Designing a minibinder against a Morchella autophagy-related protein

The target, an autophagy-related protein from Morchella: MFKDDFNFAIRQEKYMAIMKKYPKCVPIVCESGSRGLHHMCRREFSVERTQTLAGVMWRIRRDAKVSETEALFVMVDGVVQPSSIEMGIIYDWAKDEDGWLYITYVKENTFGEEVKEVKEA

The starting binder, 66 residues long: QDDLFPDENDPEVRRRLDELHILHSRQMIALYRRSKASGSMSPKALRQFARSIRIHKKKVIKILSQ

Here is the predicted structure of the unmutated complex.
Amino acid sequence: MFKDDFNFAIRQEKYMAIMKKYPKCVPIVCESGSRGLHHMCRREFSVERTQTLAGVMWRIRRDAKVSETEALFVMVDGVVQPSSIEMGIIYDWAKDEDGWLYITYVKENTFGEEVKEVKEA
Amino acid sequence: QDDLFPDENDPEVRRRLDELHILHSRQMIALYRRSKASGSMSPKALRQFARSIRIHKKKVIKILSQ
């Protein structure tokens, strides 16, 4: 996990660096929340504010090898987000204190086993 | 930049995204029902998920009405 690998100061430095390079974009960290999903080679991205979550999910499917027929969901703060939403909107209400938006992608299995692994908080 | 996201202004990409929006709506509704029945998602998370489904439904209705 990005927060496990880098302390707050380093995450904030990385945020400042990416914002300097792409000042009109929003920085996201994209991580797997499911066992058995392929990890993406890269988890840090800068995306246009008007980029829909669907476009991000298209990239996740390609990189994590999720077929078009398999269910894929993206969660922010434990809440599934609609694929039609623009990333800038999610960023504005859910960005972390370190400047990054954290999104978690999960694959639906044919059984509800992954849902059972998520405890009610 | 090294990584590419799909160009949503490309008509073929937009057509594919419209299909995925419809599929995603059905998949979210199925997950919502299963999570509610099993109790695997908190009442707060279920309310927020239901809001996500309703927001997304507006997009799907627009696609289907074209």

The binder has a leading loop and two helices. The loop lies near target Phe45, Val47 and Gln51. Helix 1 runs past target Trp58 and Phe73 toward Glu108, and helix 2 follows the target loop from Val79 to Ser84. All structures and binding outcomes here are computed, not measured. Each trial edits the current lead, at first the starting binder, and whenever a residue is said to touch another, the first belongs to the binder and the second to the target.

We begin with S40I, at a loop serine with no steady hold on the target. Predicted affinity is maintained. Ile40 packs against target Phe111, but this peripheral contact apparently adds little, and the edit is not kept.

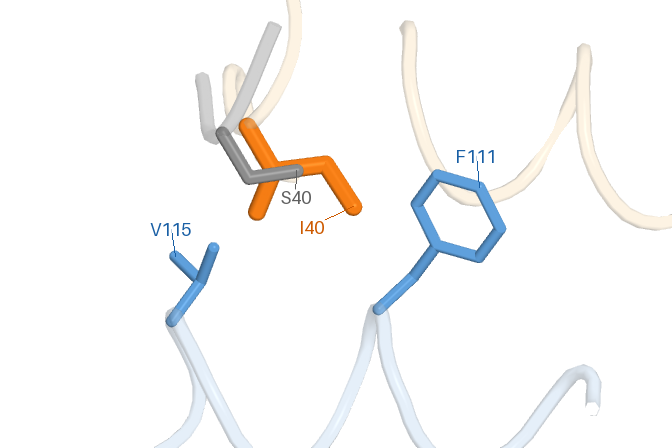
The binder edit S40I near target Phe111 and Val115, with the old side chain gray, the new one orange and target residues blue. The close-ups each come from a single predicted structure, whose polar contacts are dashed; only those that persist from model to model count as bonds in the text.

Next is F5L+S42T. Binder Phe5 sits among target Phe45, Val47, Gln51, Val56 and Arg59, while loop residue Ser42 has no regular partner. The variant is predicted to perform on par with the current lead. Leu5 keeps those contacts except Phe45, Thr42 finds no partner, and binder Arg34 stops packing on Glu108. A smaller hydrophobe seems adequate at position 5, but the lead is unchanged.

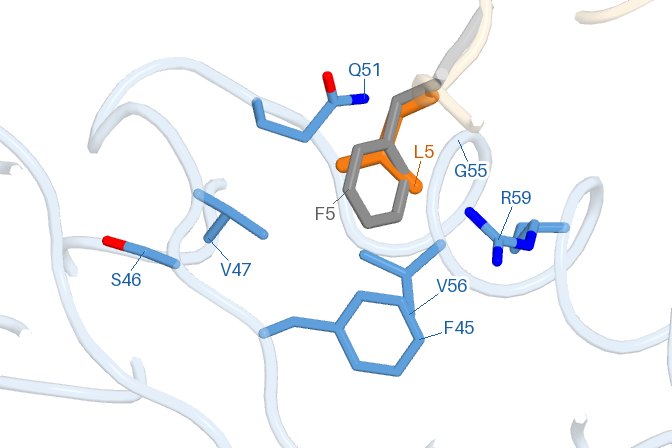
F5L with target Phe45, Val47, Gln51, Val56 and Arg59.

L31A shortens a helix 1 leucine that rests on target Phe73. The binder bearing it is expected to engage the target about as tightly as the current lead, and is not adopted. Ala31 touches Phe73, Glu108 and Phe111, while binder Phe49 reaches Phe111 and Ile55 reaches Pro82. Closer settling may compensate for the lost bulk.

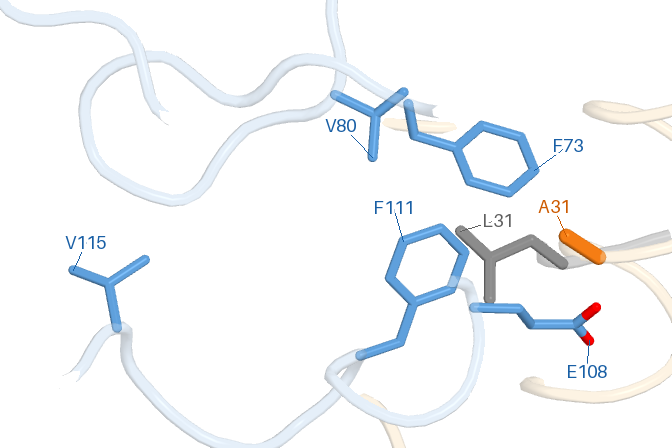
L31A with target Phe73, Glu108 and Phe111.

E8L+H56R alters two polar residues. Loop residue Glu8 hydrogen-bonds to target Gln51 and Thr52, and His56 in helix 2 lies along Pro82, Ser83 and Ser84, hydrogen-bonding to the last. Computationally, the variant binds far less favorably than the current lead and is dropped. No reliable bound structure emerges. Leucine cannot make glutamate's side-chain bonds, and arginine may be too long for the serine loop, but this trial cannot separate the two.

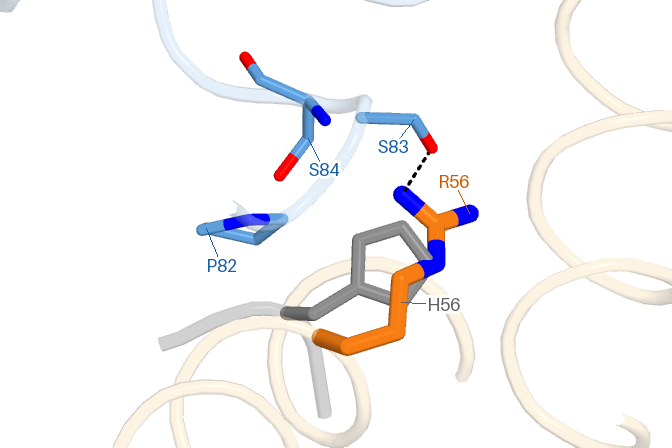
H56R with target Pro82, Ser83 and Ser84.

Q27M replaces a helix 1 glutamine that packs on target Ala71 and Phe73. Predicted affinity worsens sharply, so glutamine stays. Met27 retains both contacts and adds Glu70, which leaves the loss unexplained. Possibly this spot prefers a side chain with a polar end.

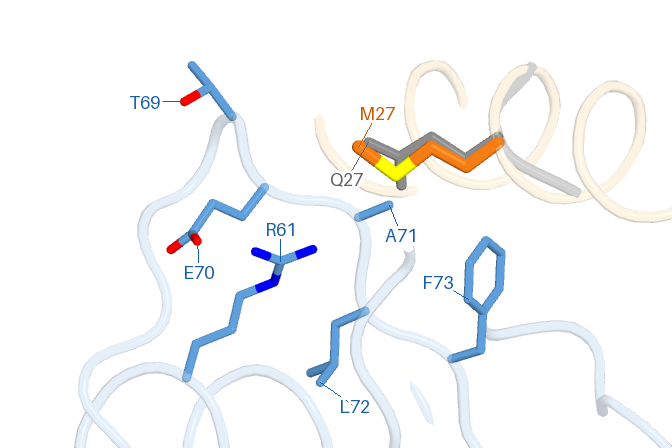
Q27M with target Glu70, Ala71 and Phe73.

F49K changes the helix 2 phenylalanine that lies on target Val80. The variant is predicted to perform far worse than the current lead and is discarded. The model cannot place it on the target with confidence. A flexible, charged lysine is probably a poor replacement for a ring against valine, and it may also disturb the binder's own packing.

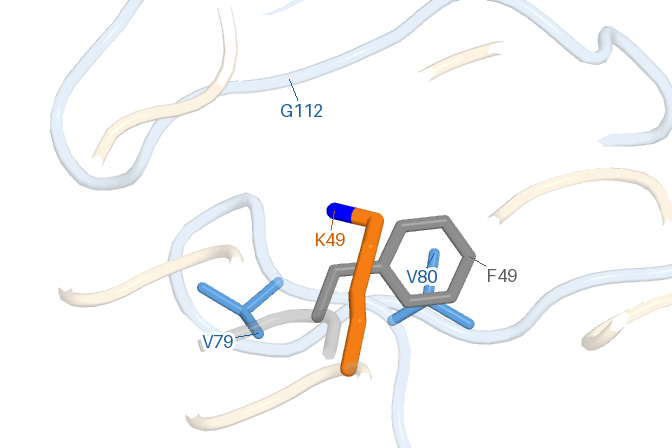
F49K with target Val79 and Val80.

L31I exchanges the leucine on target Phe73 for its isomer. This binder is expected to engage the target much less tightly than the current lead, which stands. Ile31 touches Phe73 and Glu108, but binder His24 shifts toward Phe73, losing Pro82 and its bond to the Ser83 backbone, and binder Met28 also leaves Pro82. Since alanine is tolerated, shape is the likely problem: isoleucine branches next to the backbone and may push helix 1 out of position.

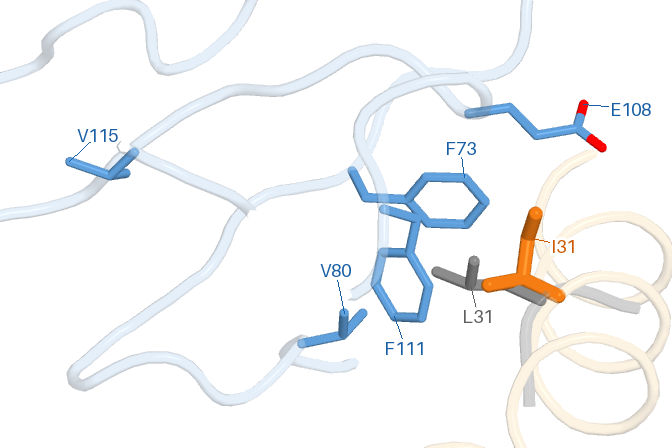
L31I with target Phe73, Val80 and Glu108.

F5M returns to the loop phenylalanine among target Phe45, Val47, Gln51, Val56 and Arg59. In the model, the variant binds comparably to the current lead. Met5 keeps every partner but Arg59. As with leucine, hydrophobic filling seems to matter more than aromaticity. Phe5 remains.

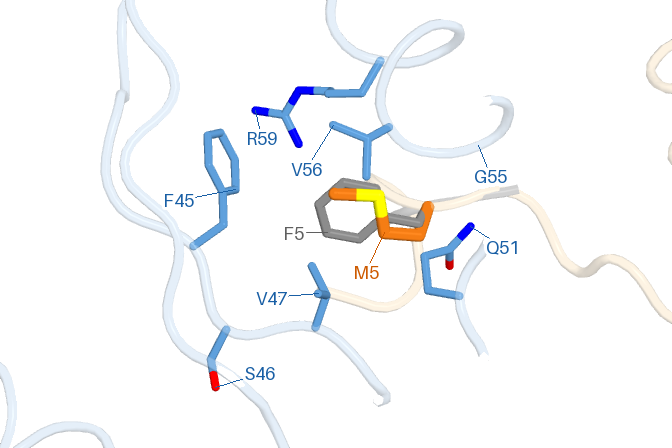
F5M with target Phe45, Val47, Val56 and Arg59.

F49I+K59E edits helix 2, where Phe49 touches target Val80 and Lys59 touches Ser84. Predicted affinity falls steeply, and neither edit is kept. Both new residues retain those partners, although binder Ser52 loses Pro82 and Arg34 no longer packs on Glu108. The cause could be the missing ring, the reversed charge or both.

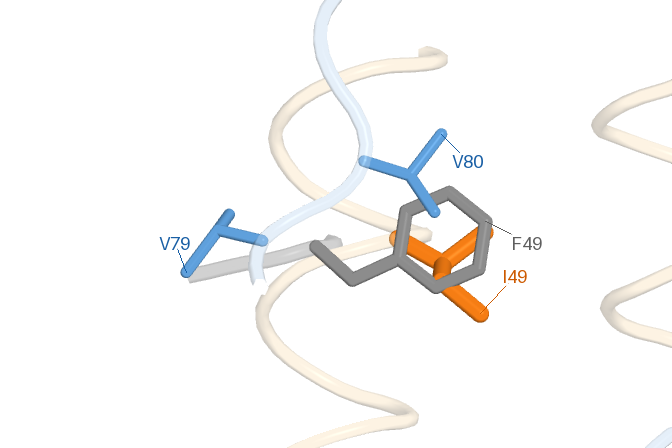
F49I with target Val79 and Val80.

H56Q replaces the histidine that lies along target Pro82 to Ser84 and hydrogen-bonds to Ser84. The variant is predicted to perform better than the current lead and takes its place. Gln56 packs on Pro82 and Ser83 and hydrogen-bonds to the side chains and backbone of both serines. Binder Ile55 gains Pro82, while His24 loses its bond to the Ser83 backbone. A flexible amide, able to donate and accept at once, probably fits this polar loop better than a rigid ring.

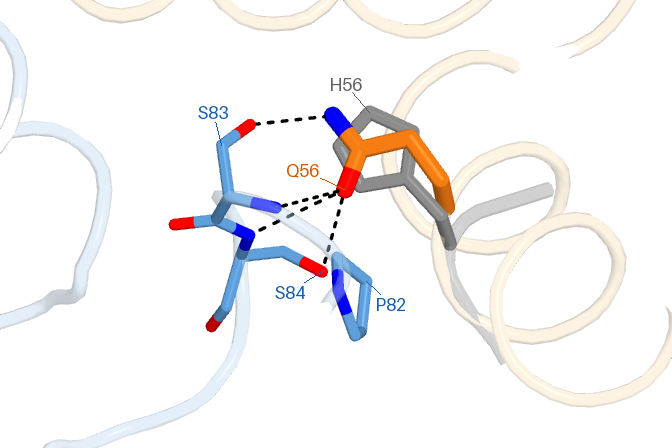
H56Q with target Pro82, Ser83 and Ser84.

R16Q+R34S removes two positive charges from helix 1. Arg16 packs on target Trp58, and Arg34 forms a salt bridge with Glu108. The resulting binder is expected to hold the target about as tightly as the current lead, which is retained. Gln16 only grazes Trp58, Ser34 has no lasting contact, and binder Gln56 loses a bond to Ser84. The arginines seem dispensable, perhaps because water competes for such exposed interactions.

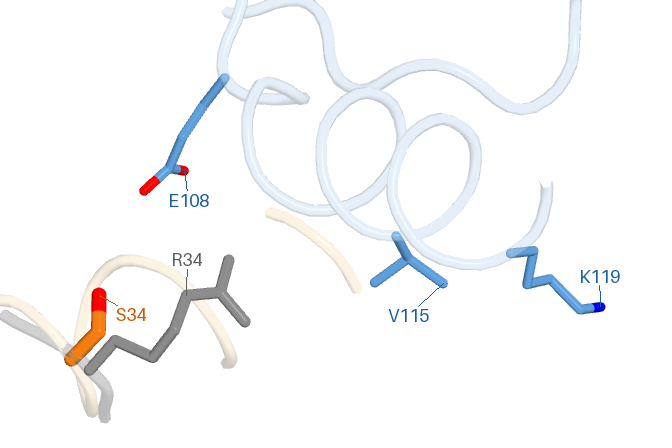
R34S with target Glu108, Val115 and Lys119.

E8K reverses the charge of the loop glutamate that bonds to target Gln51 and Thr52. Computationally, the variant binds comparably to the current lead and is not carried forward. Lys8 gives up those bonds and merely brushes Thr50, so they appear optional. This casts suspicion on Arg56 in the earlier E8L+H56R pair, although leucine at position 8 remains untested alone.

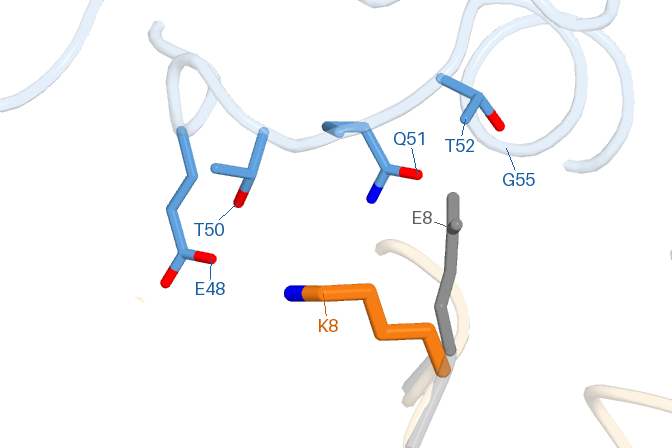
E8K with target Thr50, Gln51 and Thr52.

P6V+R16H changes two residues that pack on target Trp58, with loop residue Pro6 also touching Gly55. Predicted affinity holds level, and the lead stays. Val6 and His16 preserve these contacts, and the Val6 backbone bonds to Gln51. Binder Asp2 gains a salt bridge with Lys21 and Leu4 meets Val47, while Phe5 leaves Gln51, Met28 leaves Pro82 and Ser52 leaves Gln81. Gains and losses may simply cancel.

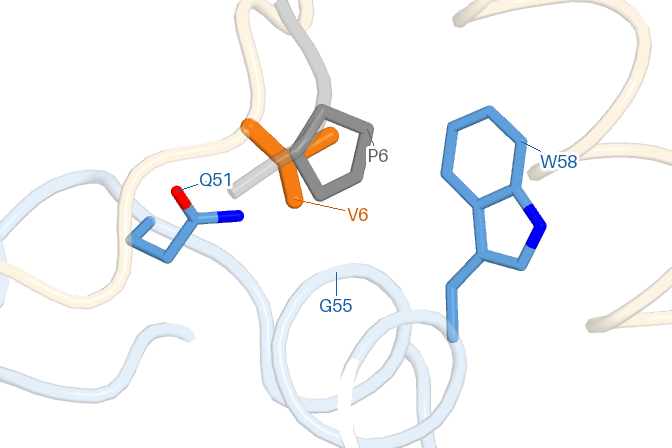
P6V with target Gln51, Gly55 and Trp58.

S38Y enlarges a helix 1 serine that scarcely reaches target Glu113. The variant is predicted to perform on par with the current lead and is set aside. Tyr38 finds no stable partner, probably because it faces solvent. A distant salt bridge appears between binder Asp3 and target Arg42, without evident benefit.

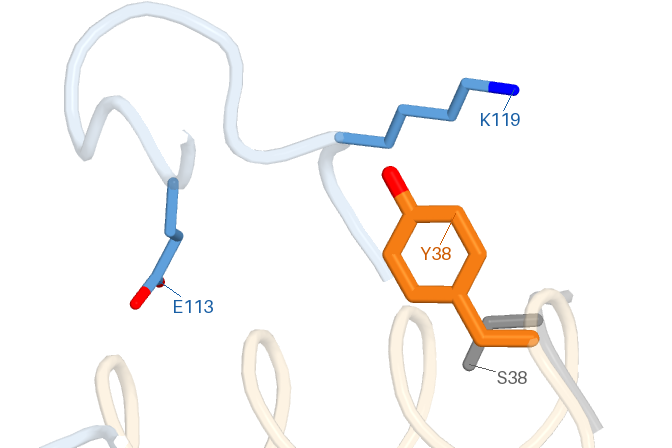
S38Y with target Glu113 and Lys119.

S38A instead trims that serine at the edge of target Glu113. This binder is expected to engage the target about as tightly as the current lead, so serine stays. Ala38 makes no steady contact, and binder Ser52 loses Gln81. With large and small residues tolerated, position 38 seems to lie outside the working interface.

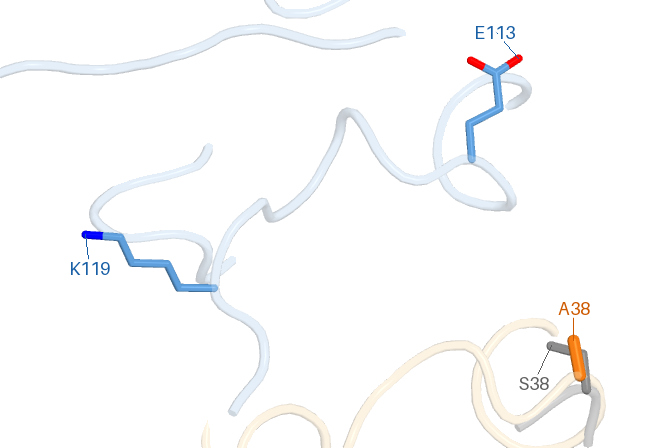
S38A with target Glu113 and Lys119.

Q1P+Q27H changes the terminal glutamine, which skims target Tyr22, and the helix 1 glutamine on Ala71 and Phe73. In the model, the variant binds more favorably than the current lead and succeeds it. Pro1 has no steady contact, while His27 keeps Ala71 and Phe73. Binder Leu20 gains Ala54 and Met57, though Met28 loses Pro82 and Ser52 loses Gln81 and Pro82. Histidine offers a ring to Phe73 while staying polar, unlike methionine. That could explain the gain, but neither edit is tested alone.

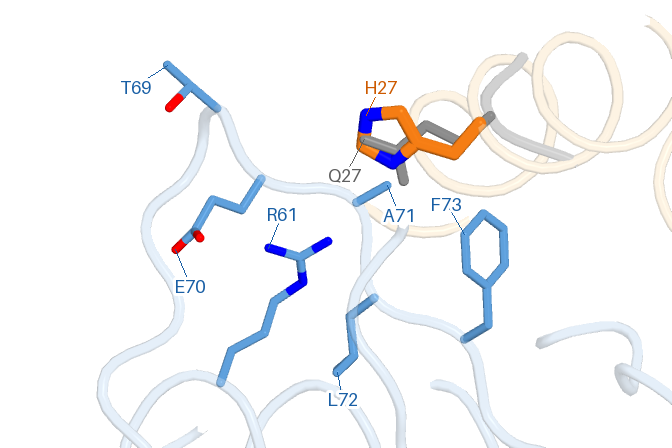
Q27H with target Glu70, Ala71 and Phe73.

F49H puts a different ring in place of the phenylalanine on target Val80. Predicted affinity is maintained, and the lead is unchanged. His49 still packs on Val80, although binder Met28 slips off Phe73. Given the results with lysine and, less clearly, isoleucine, a flat ring may matter more here than hydrophobicity alone.

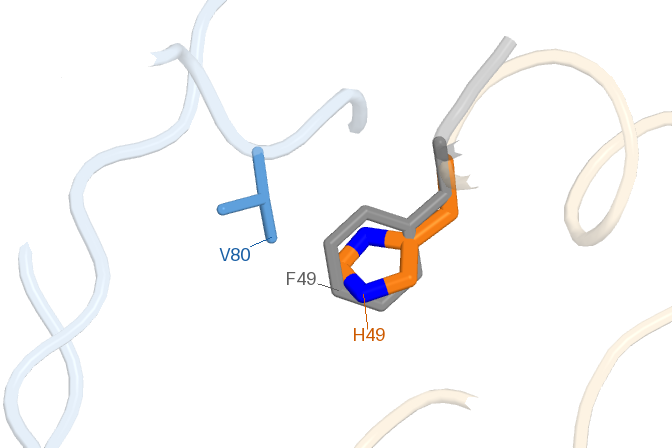
F49H with target Val80.

L20F+M28L edits the hydrophobic face of helix 1. Leu20 packs on target Ala54, Met57 and Trp58, and Met28 on Phe73 and Val80. The variant is predicted to perform far worse than the current lead and is dropped. Its position on the target is uncertain. Phenylalanine may crowd the target helix, or leucine may lack methionine's reach, and we cannot say which is responsible.

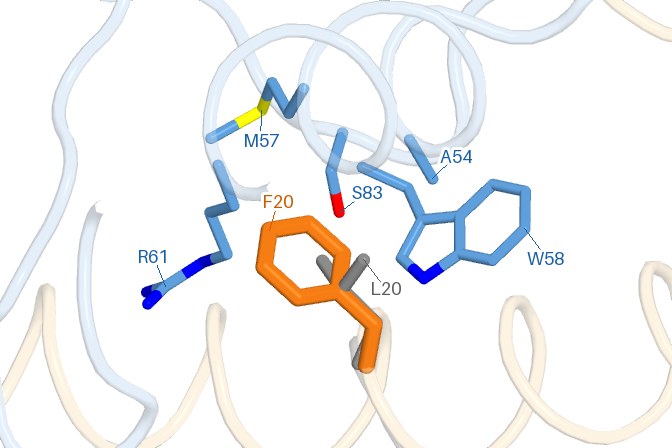
L20F with target Ala54, Met57 and Trp58.

The best design overall carries Q1P+Q27H+H56Q. It is predicted to bind far better than the starting binder, with a confidently modelled interface.

Its sequence: PDDLFPDENDPEVRRRLDELHILHSRHMIALYRRSKASGSMSPKALRQFARSIRIQKKKVIKILSQ

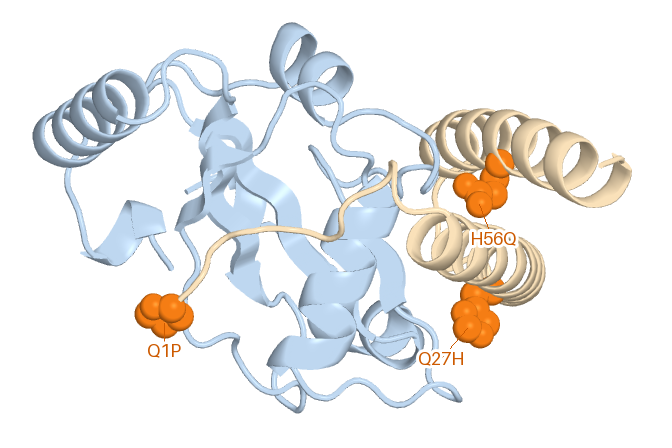
The final complex, with the target pale blue, the binder pale orange and side chains that differ from the start as orange spheres.

What does this target want? The predictions favor a continuous hydrophobic surface with well-placed polar groups. Binder position 5 fills the patch around target Val47 and Val56, where phenylalanine, leucine and methionine all serve. Binder Pro6, Val13, Leu17 and Leu20 cover target Trp58, while binder His21 and His24 meet Ser83. Around target Phe73 and Val80, the predictions favor a polar residue at 27, probably histidine, leucine or alanine at 31, and a ring at 49, with Met28 retained. The clearest single gain is glutamine at 56, bonding to the target's serine loop.

The predictions disfavor methionine at 27, isoleucine at 31 and lysine at 49, along with the pairs E8L+H56R, F49I+K59E and L20F+M28L, whose members cannot be blamed individually. Outlying positions such as 38 and 40, and the salt bridge from 34, appear to matter little. A new contact alone does not ensure better predicted binding: shape and polarity at the center of the site seem to count for more.